The target is a thioesterase domain-containing protein from Actinomycetes, and the sequence used here may be a single domain of it: MSDTPALAPDPRLAERGTLIERLGIEVTELSAERAVATMPVEGNTQPFGLLHGGATAALAETLGSYAAVVHAGPGRTAVGIELSATHHRSARAGVVTGTARAVHLGRSLATYDVVIEDQSGRRLCTARLTCMLIDAR

The starting binder is a 71-residue miniprotein with three helices: SAEELIQEIERVFDDYISRLKEPSLKRAGEEMKERFKAKAREEGLNEREIREAARVPLQILAALEAQADRQ

Co-folded model of the target and the binder:
């Protein structure tokens, strides 16, 4: 038996405790061009009971990074190198939805615009993520 | 052999994909699998290179599978 990742998947990838799991992020669509995920407000609030801007930024990072990895293809990966986020509205409850759409899919860089909305479709955050594409070795 | 390893890894991709719930996620898994097989065969990767080419795609699938288990 060899110690390949494919033959013996690393159990630590399935362990609870990742930031994605801690924030309750659930990816529902994924492609190089588009990614969608939900995140609950509960458990992700700042001290005054509003959805934490950092949690929202992490949702944006997750979406763009997953999409960028799909774009990069086998043998490569994606590393986020710039994230901007502008928070327009607060949320106190419910579920928010993030949608990443590709702006640029290059050989060296991939850039995504990410919009995060509440359940009524109101825009909570506008973000942009740029990833550098590198060899995974 | 390299071809035997590719086929074994394909079975692991298939196992992860079978446990995903969303059709879009299954399609993403199938796409990653097919791109892996194409690269490994067309570039004539040796066994070490094959394992390296599969690592990140399988890490993504493992993460997606873990969220499906959180019900």
């Amino acid at each position: 038996m060899s110690d390949t990742p494919a033959l013996a998947p690393d159990p630590r990838l399935a362990e609870r405790g990742t930031l994605i799991e801690r924030l309750g992020i659930e990816v529902t669509e994924l492609s190089a061009e588009r990614a969608v995920a939900t995140m609950p407000v509960e458990g992700n609030t700042q001290p005054f009971g509003l959805l934490h801007g950092g949690a929202t930024a992490a949702l944006a990072e997750t979406l763009g990074s997953y999409a960028a990895v799909v774009h990069a293809g086998p043998g490569r990966t994606a590393v986020g190198i710039e994230l901007s986020a502008t928070h327009h509205r607060s949320a106190r409850a419910g579920v928010v939805t993030g949608t990443a759409r590709a702006v640029h899919l290059g050989r060296s860089l991939a850039t995504y615009d990410v919009v995060i909305e509440d359940q009524s479709g109101r825009r909570l955050c506008t973000a942009r993520l740029t990833c550098m594409l590198i060899d995974a070795r | 052999s390299a071809e035997e390893l590719i086929q074994e890894i394909e079975r692991v991709f298939d196992d992860y994909i079978s446990r995903l719930k969303e059709p879009s996620l299954k399609r993403a898994g199938e796409e990653m699998k097919e791109r892996f097989k194409a690269k490994a065969r067309e570039e004539g990767l040796n066994e070490r290179e094959i394992r390296e080419a599969a690592r990140v795609p399988l890490q993504i699938l493992a993460a997606l599978e873990a969220q499906a288990d959180r019900q």

The site on the target spans a strand from E26 to L30, a helix bearing Y66, V69 and V70, the following loop at P74 and G75, and loops near both ends of the chain. Each design makes one or two swaps in the binder that is the running best at the time. All structures and binding outcomes are computed rather than measured, so they may be mistaken.

Binder K39, in helix 2, rests against target P74, while A53, in helix 3, shares a backbone hydrogen bond with target G75. What do K39Y and A53N do together?

The pair is predicted to be harmless but no improvement, so the start remains the running best. Y39 still meets P74 and N53 bonds to the G75 backbone, which may explain the tolerance, although contacts with target Y66 and I25 are lost elsewhere.

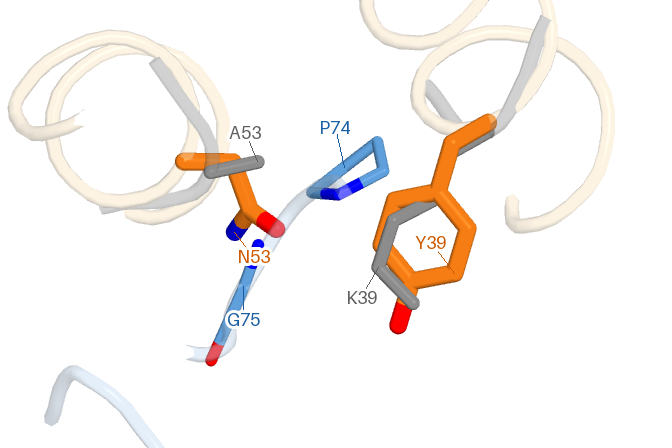
Swaps A53N and K39Y beside target P74 and G75, with old side chains gray, new ones orange and target residues blue. Throughout, dashed lines are the polar contacts of just the one model drawn; the text goes by what most predictions agree on, which may be fewer bonds.

Binder R35 hydrogen-bonds to the backbone of target V70 and H71 and touches P74. Binder R70 meets target E21 and bonds to the I25 backbone, near the target's like-charged R16. How does a design with R35M and R70K fare?

It underperforms badly in silico, and no reliable bound arrangement emerges. Methionine cannot donate arginine's side-chain hydrogen bonds, a plausible cause, but the shorter lysine may contribute too.

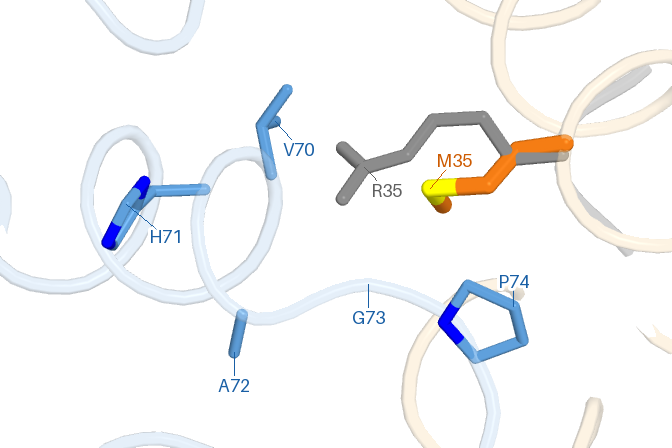
R35M, overlaid on the earlier design's pose, with target V70 through P74.

In helix 1, binder V12 only grazes target P9, whereas Q67, in helix 3, lies against target E26 and V27 and bonds to the V27 backbone. What follows from V12M with Q67S?

The modelled interaction holds steady, and neither swap is kept. M12 brushes target P9 and P11, S67 bonds to the backbone of target I25, and binder L25 gains target L30. One backbone hydrogen bond may be standing in for another.

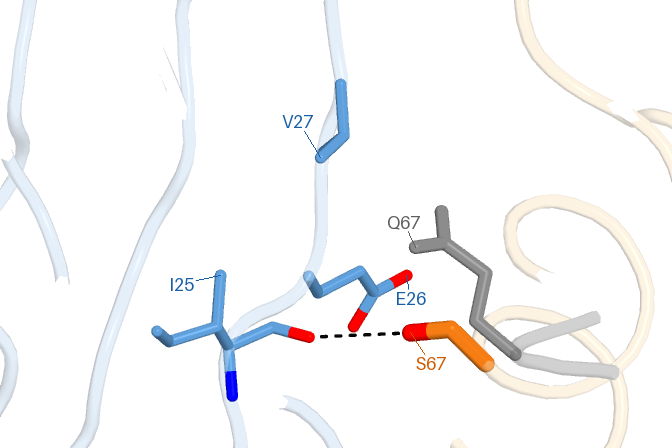
Q67S next to target I25, E26 and V27.

Binder E22, in a loop, lightly touches target T28, and R55 bonds to the backbone of target A136. What happens with E22V and R55L?

This design is far less likely to bind, by the model. It cannot be placed on the target with confidence, so its contacts offer no explanation. Both swaps replace a charged side chain with a hydrophobic one, and this design cannot separate their effects.

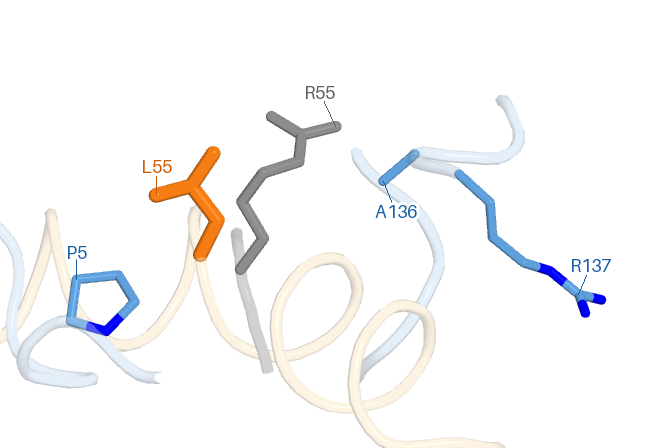
R55L with target P5, A136 and R137.

The small binder residue A62, in helix 3, sits against target L13. What is the effect of A62I?

The swap is predicted to destabilize the complex severely. I62 meets target P9 in place of L13, and binder F36 picks up target P74. The bulkier, branched side chain probably does not fit where alanine nestles against the target's N-terminal loop.

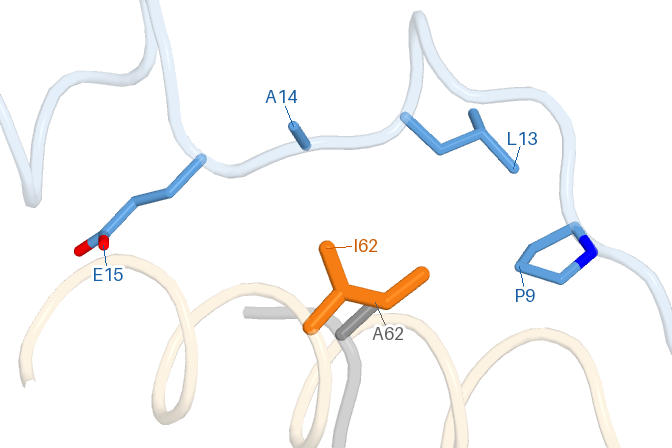
A62I among target P9, L13, A14 and E15.

Binder L64 contacts target V27, and R70 engages target E21 and the I25 backbone. How do L64F and R70M compare with the running best?

The modelled interaction gets weaker. F64 reaches target V27, L30 and Y66, but M70 loses the hydrogen bond and hardly meets E21. Either that loss or crowding by the ring could be responsible, so wider contact is no guarantee of a better design.

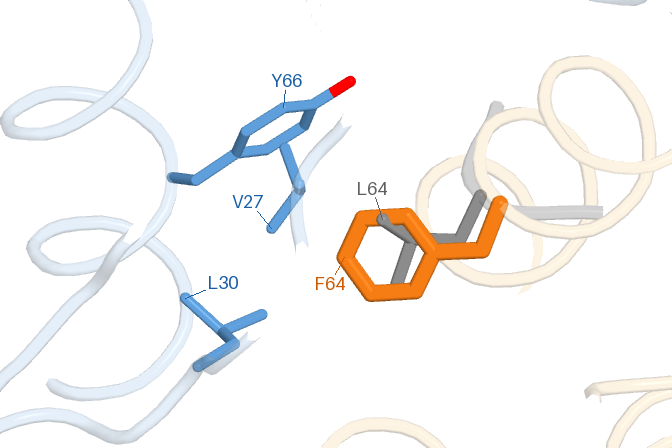
L64F with target V27, L30 and Y66.

Binder Y16, in helix 1, leans on target P9, while A38, in helix 2, has no lasting contact with the target. What comes of Y16L and A38E?

This design outperforms the start in silico and becomes the running best, carrying both swaps forward. L16 lies against target P11, E38 stays out of the interface, and binder R70 loses its bond to target I25. Leucine may suit this proline-rich loop better, or glutamate may help the binder's own helix; neither swap is tested alone.

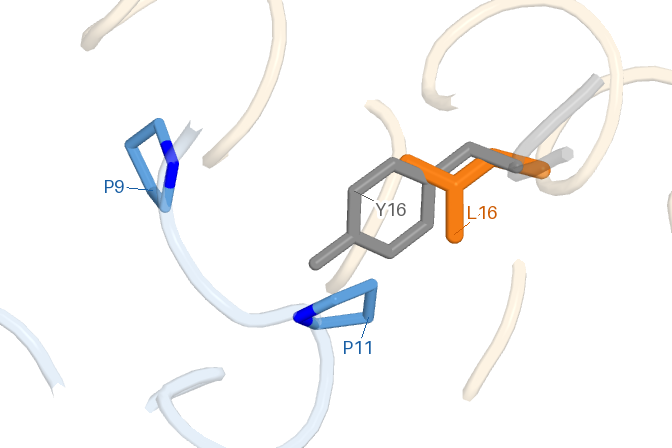
Y16L beside target P9 and P11.

Binder L64 presses against V27 on the target's strand. What does L64A do?

It is predicted to be very harmful. A64 makes no steady contact with the target, and binder R70 lets go of target E21. A methyl group is probably too short to cover the hydrophobic patch that leucine reaches.

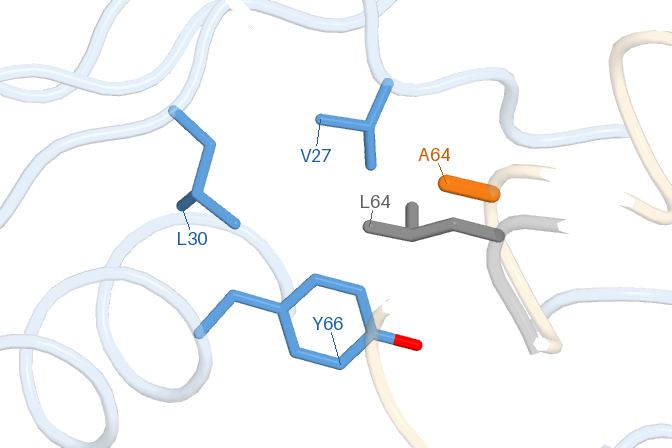
L64A facing target V27, L30 and Y66.

In the running best, binder A53 touches target P74 and makes its backbone bond with G75. Does A53L change the outlook?

The design is about as likely to bind, by the model, and is not kept. L53 preserves both contacts, while binder I9 gains target L7. A bond between backbones needs no particular side chain, which likely makes this position permissive.

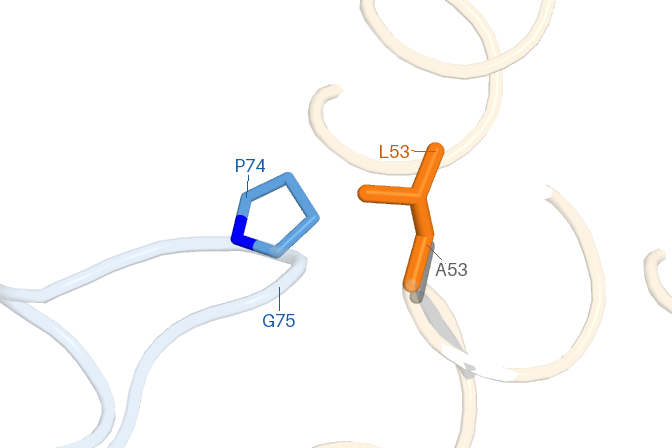
A53L at target P74 and G75.

Binder E22 now rests on target T28, and K39 on target P74. Where do E22D and K39I leave the design?

The modelled interaction gets much weaker. D22 and I39 keep the same partners, so the contacts do not explain the drop. Aspartate's shorter reach and isoleucine's branching close to the helix backbone are both possible causes.

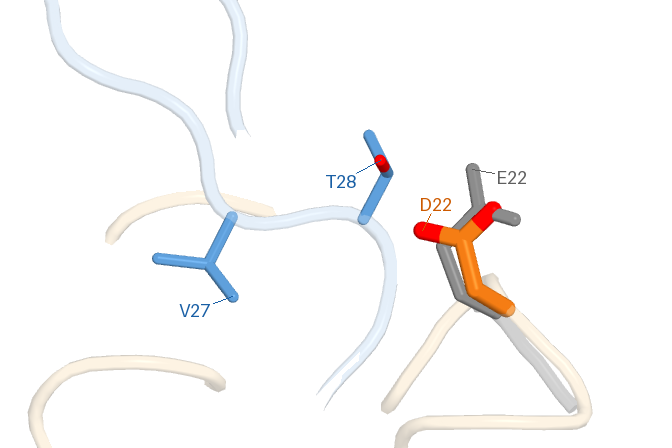
E22D near target V27 and T28.

Binder E8, in helix 1, lies against target L7. What is the result of E8L?

The design performs on a par with the running best in silico, so E8 stays. L8 touches the same target leucine. Pairing two hydrophobic side chains may bring little here because the target's N-terminal tail is likely exposed and mobile.

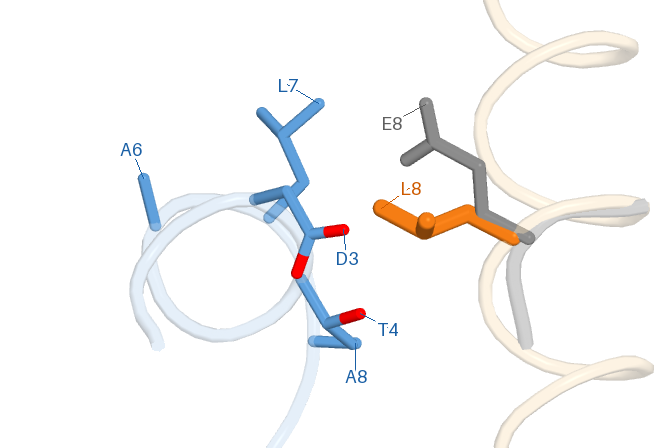
E8L alongside target D3, T4, A6, L7 and A8.

Binder P57, within helix 3, makes only glancing contact with target P74. How does the complex respond to P57V?

A large destabilization is predicted. V57 just brushes target V69, and the binder shifts, gaining contacts with target L7, V70 and P74 while losing others with P11, T28 and L30. Proline may shape helix 3 in a way that seats the rest of the interface.

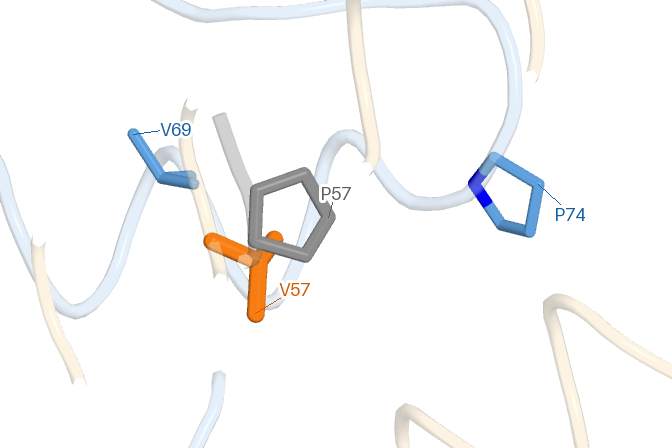
P57V with target V69 and P74.

Binder I60 contacts V69 on the target's helix. What happens when I60L replaces it with its isomer?

The modelled interaction gets stronger, and this design becomes the running best. L60 touches both Y66 and V69 of the target, and binder L64 now reaches Y66 too. Moving the branch one carbon farther from the backbone seems to let the two helices fit more closely.

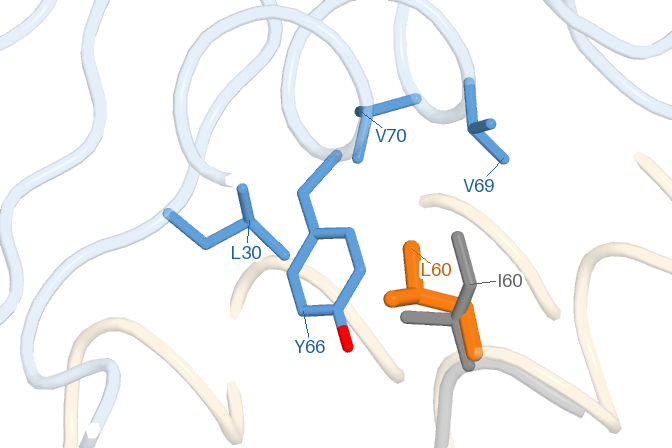
I60L among target L30, Y66, V69 and V70.

Binder R55 now hydrogen-bonds to the backbone of R137, the last residue of the target sequence. What does R55I do?

It is predicted to be harmless, though it is not adopted. I55 has no steady partner on the target, suggesting that a bond to the chain's end is worth little. This casts suspicion on E22V in the earlier pair, although leucine and isoleucine need not behave alike.

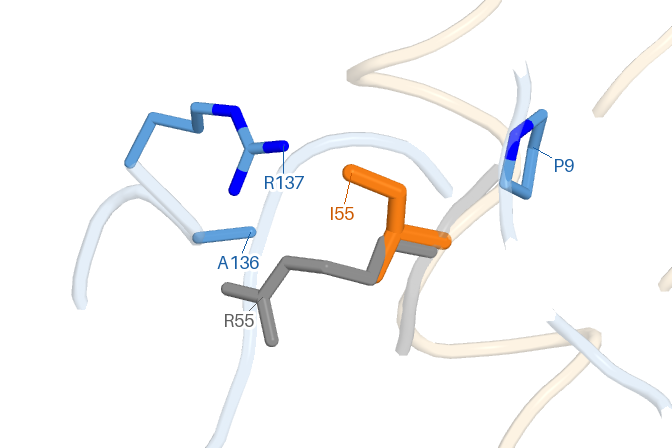
R55I near target P9, A136 and R137.

Binder E8 has no persistent target contact in this running best, while Q67 still meets target E26 and V27 and bonds to the V27 backbone. How do E8M and Q67M fare?

Together they make binding less likely, by the model. M8 touches target P5, and M67 lies against target V27 and Y66 without a hydrogen bond. Since leucine is tolerated at position 8 and a bonding serine at 67, the missing bond is the likelier cause.

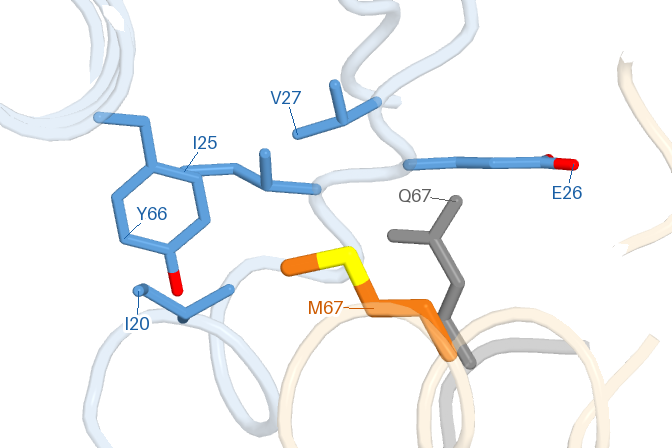
Q67M with target I20, I25, E26, V27 and Y66.

Binder A53 adjoins target P74 and G75, and the binder's terminal Q71 touches and hydrogen-bonds to target E26. What comes of A53V with Q71R?

Predicted stability is essentially unchanged, and the running best stands. V53 keeps the backbone bond and rests on both loop residues, R71 only skims E26, and binder V56 loses target V69. Opposite charges do not ensure a salt bridge, perhaps least of all at a flexible chain end.

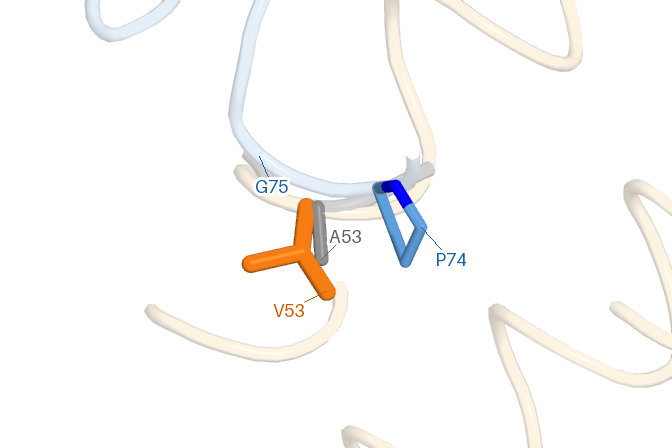
A53V beside target P74 and G75.

Binder L60 sits against target Y66 and V69. What is the effect of L60Y?

The design underperforms the running best in silico. Y60 has the same partners, so the contacts alone give no reason. Its large, rigid ring and polar hydroxyl may fit this hydrophobic spot less well than leucine does.

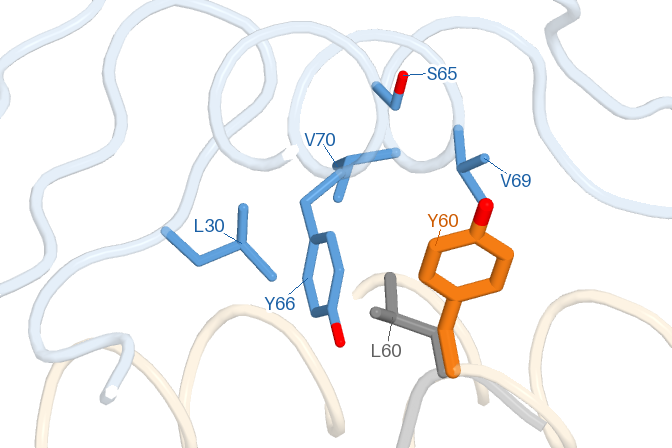
L60Y among target L30, S65, Y66, V69 and V70.

Binder E8 lacks a steady partner, and V12 grazes target A8 and P9. What do E8F and V12L bring?

The modelled interaction stays about the same, and neither is retained. F8 finds no lasting contact, while L12 reaches target P11. Binder R70 regains its bond to target I25 as R55 loses its bond to target R137, so small changes at the rim may cancel.

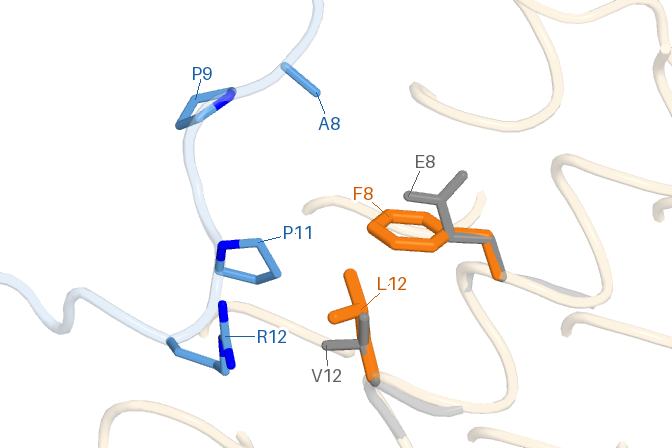
V12L and E8F with target A8, P9, P11 and R12.

Binder D15 makes no steady target contact, and A28, in helix 2, touches target L30. How does a design with D15S and A28V compare?

The swaps are predicted to be neither helpful nor harmful and are left out. S15 remains off the interface, V28 meets target L30 and V70, and binder R55 loses its bond to target R137. There appears to be room for valine, with no evident benefit.

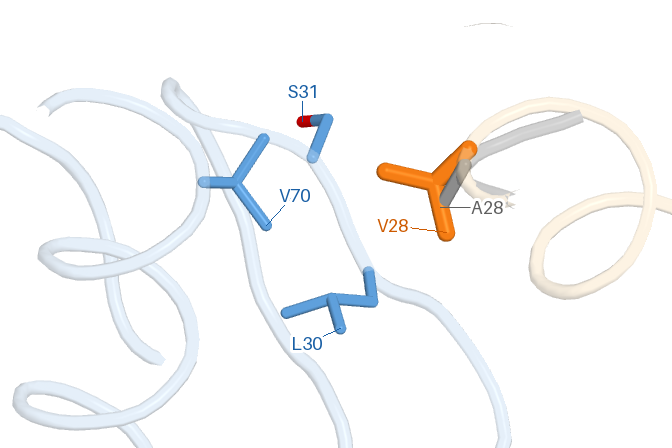
A28V next to target L30, S31 and V70.

The best design overall carries Y16L, A38E and I60L, has a confidently predicted interface, and far outperforms the start in silico: SAEELIQEIERVFDDLISRLKEPSLKRAGEEMKERFKEKAREEGLNEREIREAARVPLQLLAALEAQADRQ

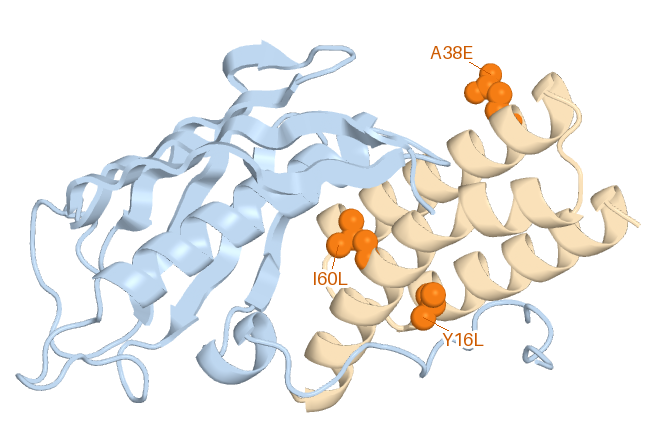
The whole final complex, with the target pale blue, the binder pale orange and side chains that differ from the start as orange spheres.

Against this target, the predictions favor a hydrophobic center on binder helix 3, with leucines at 60 and 64 covering target V27, Y66 and V69. Leucine does better than isoleucine or tyrosine at 60, and far better than alanine at 64. Binder S24, L25 and A28 line the target's strand, and L16, favored together with E38, is the preferred partner for the N-terminal loop.

Around that center, the predictions appear to favor side chains that hydrogen-bond to the target's backbone, notably binder R35 and a polar residue at 67, as well as keeping E22, although this evidence comes from paired swaps. Binder positions 8, 12 and 53 accept varied side chains without gain. The clearest things to avoid are shrinking L64 to alanine, enlarging A62 to isoleucine and replacing P57 with valine, each of which alone greatly weakens the modelled interaction.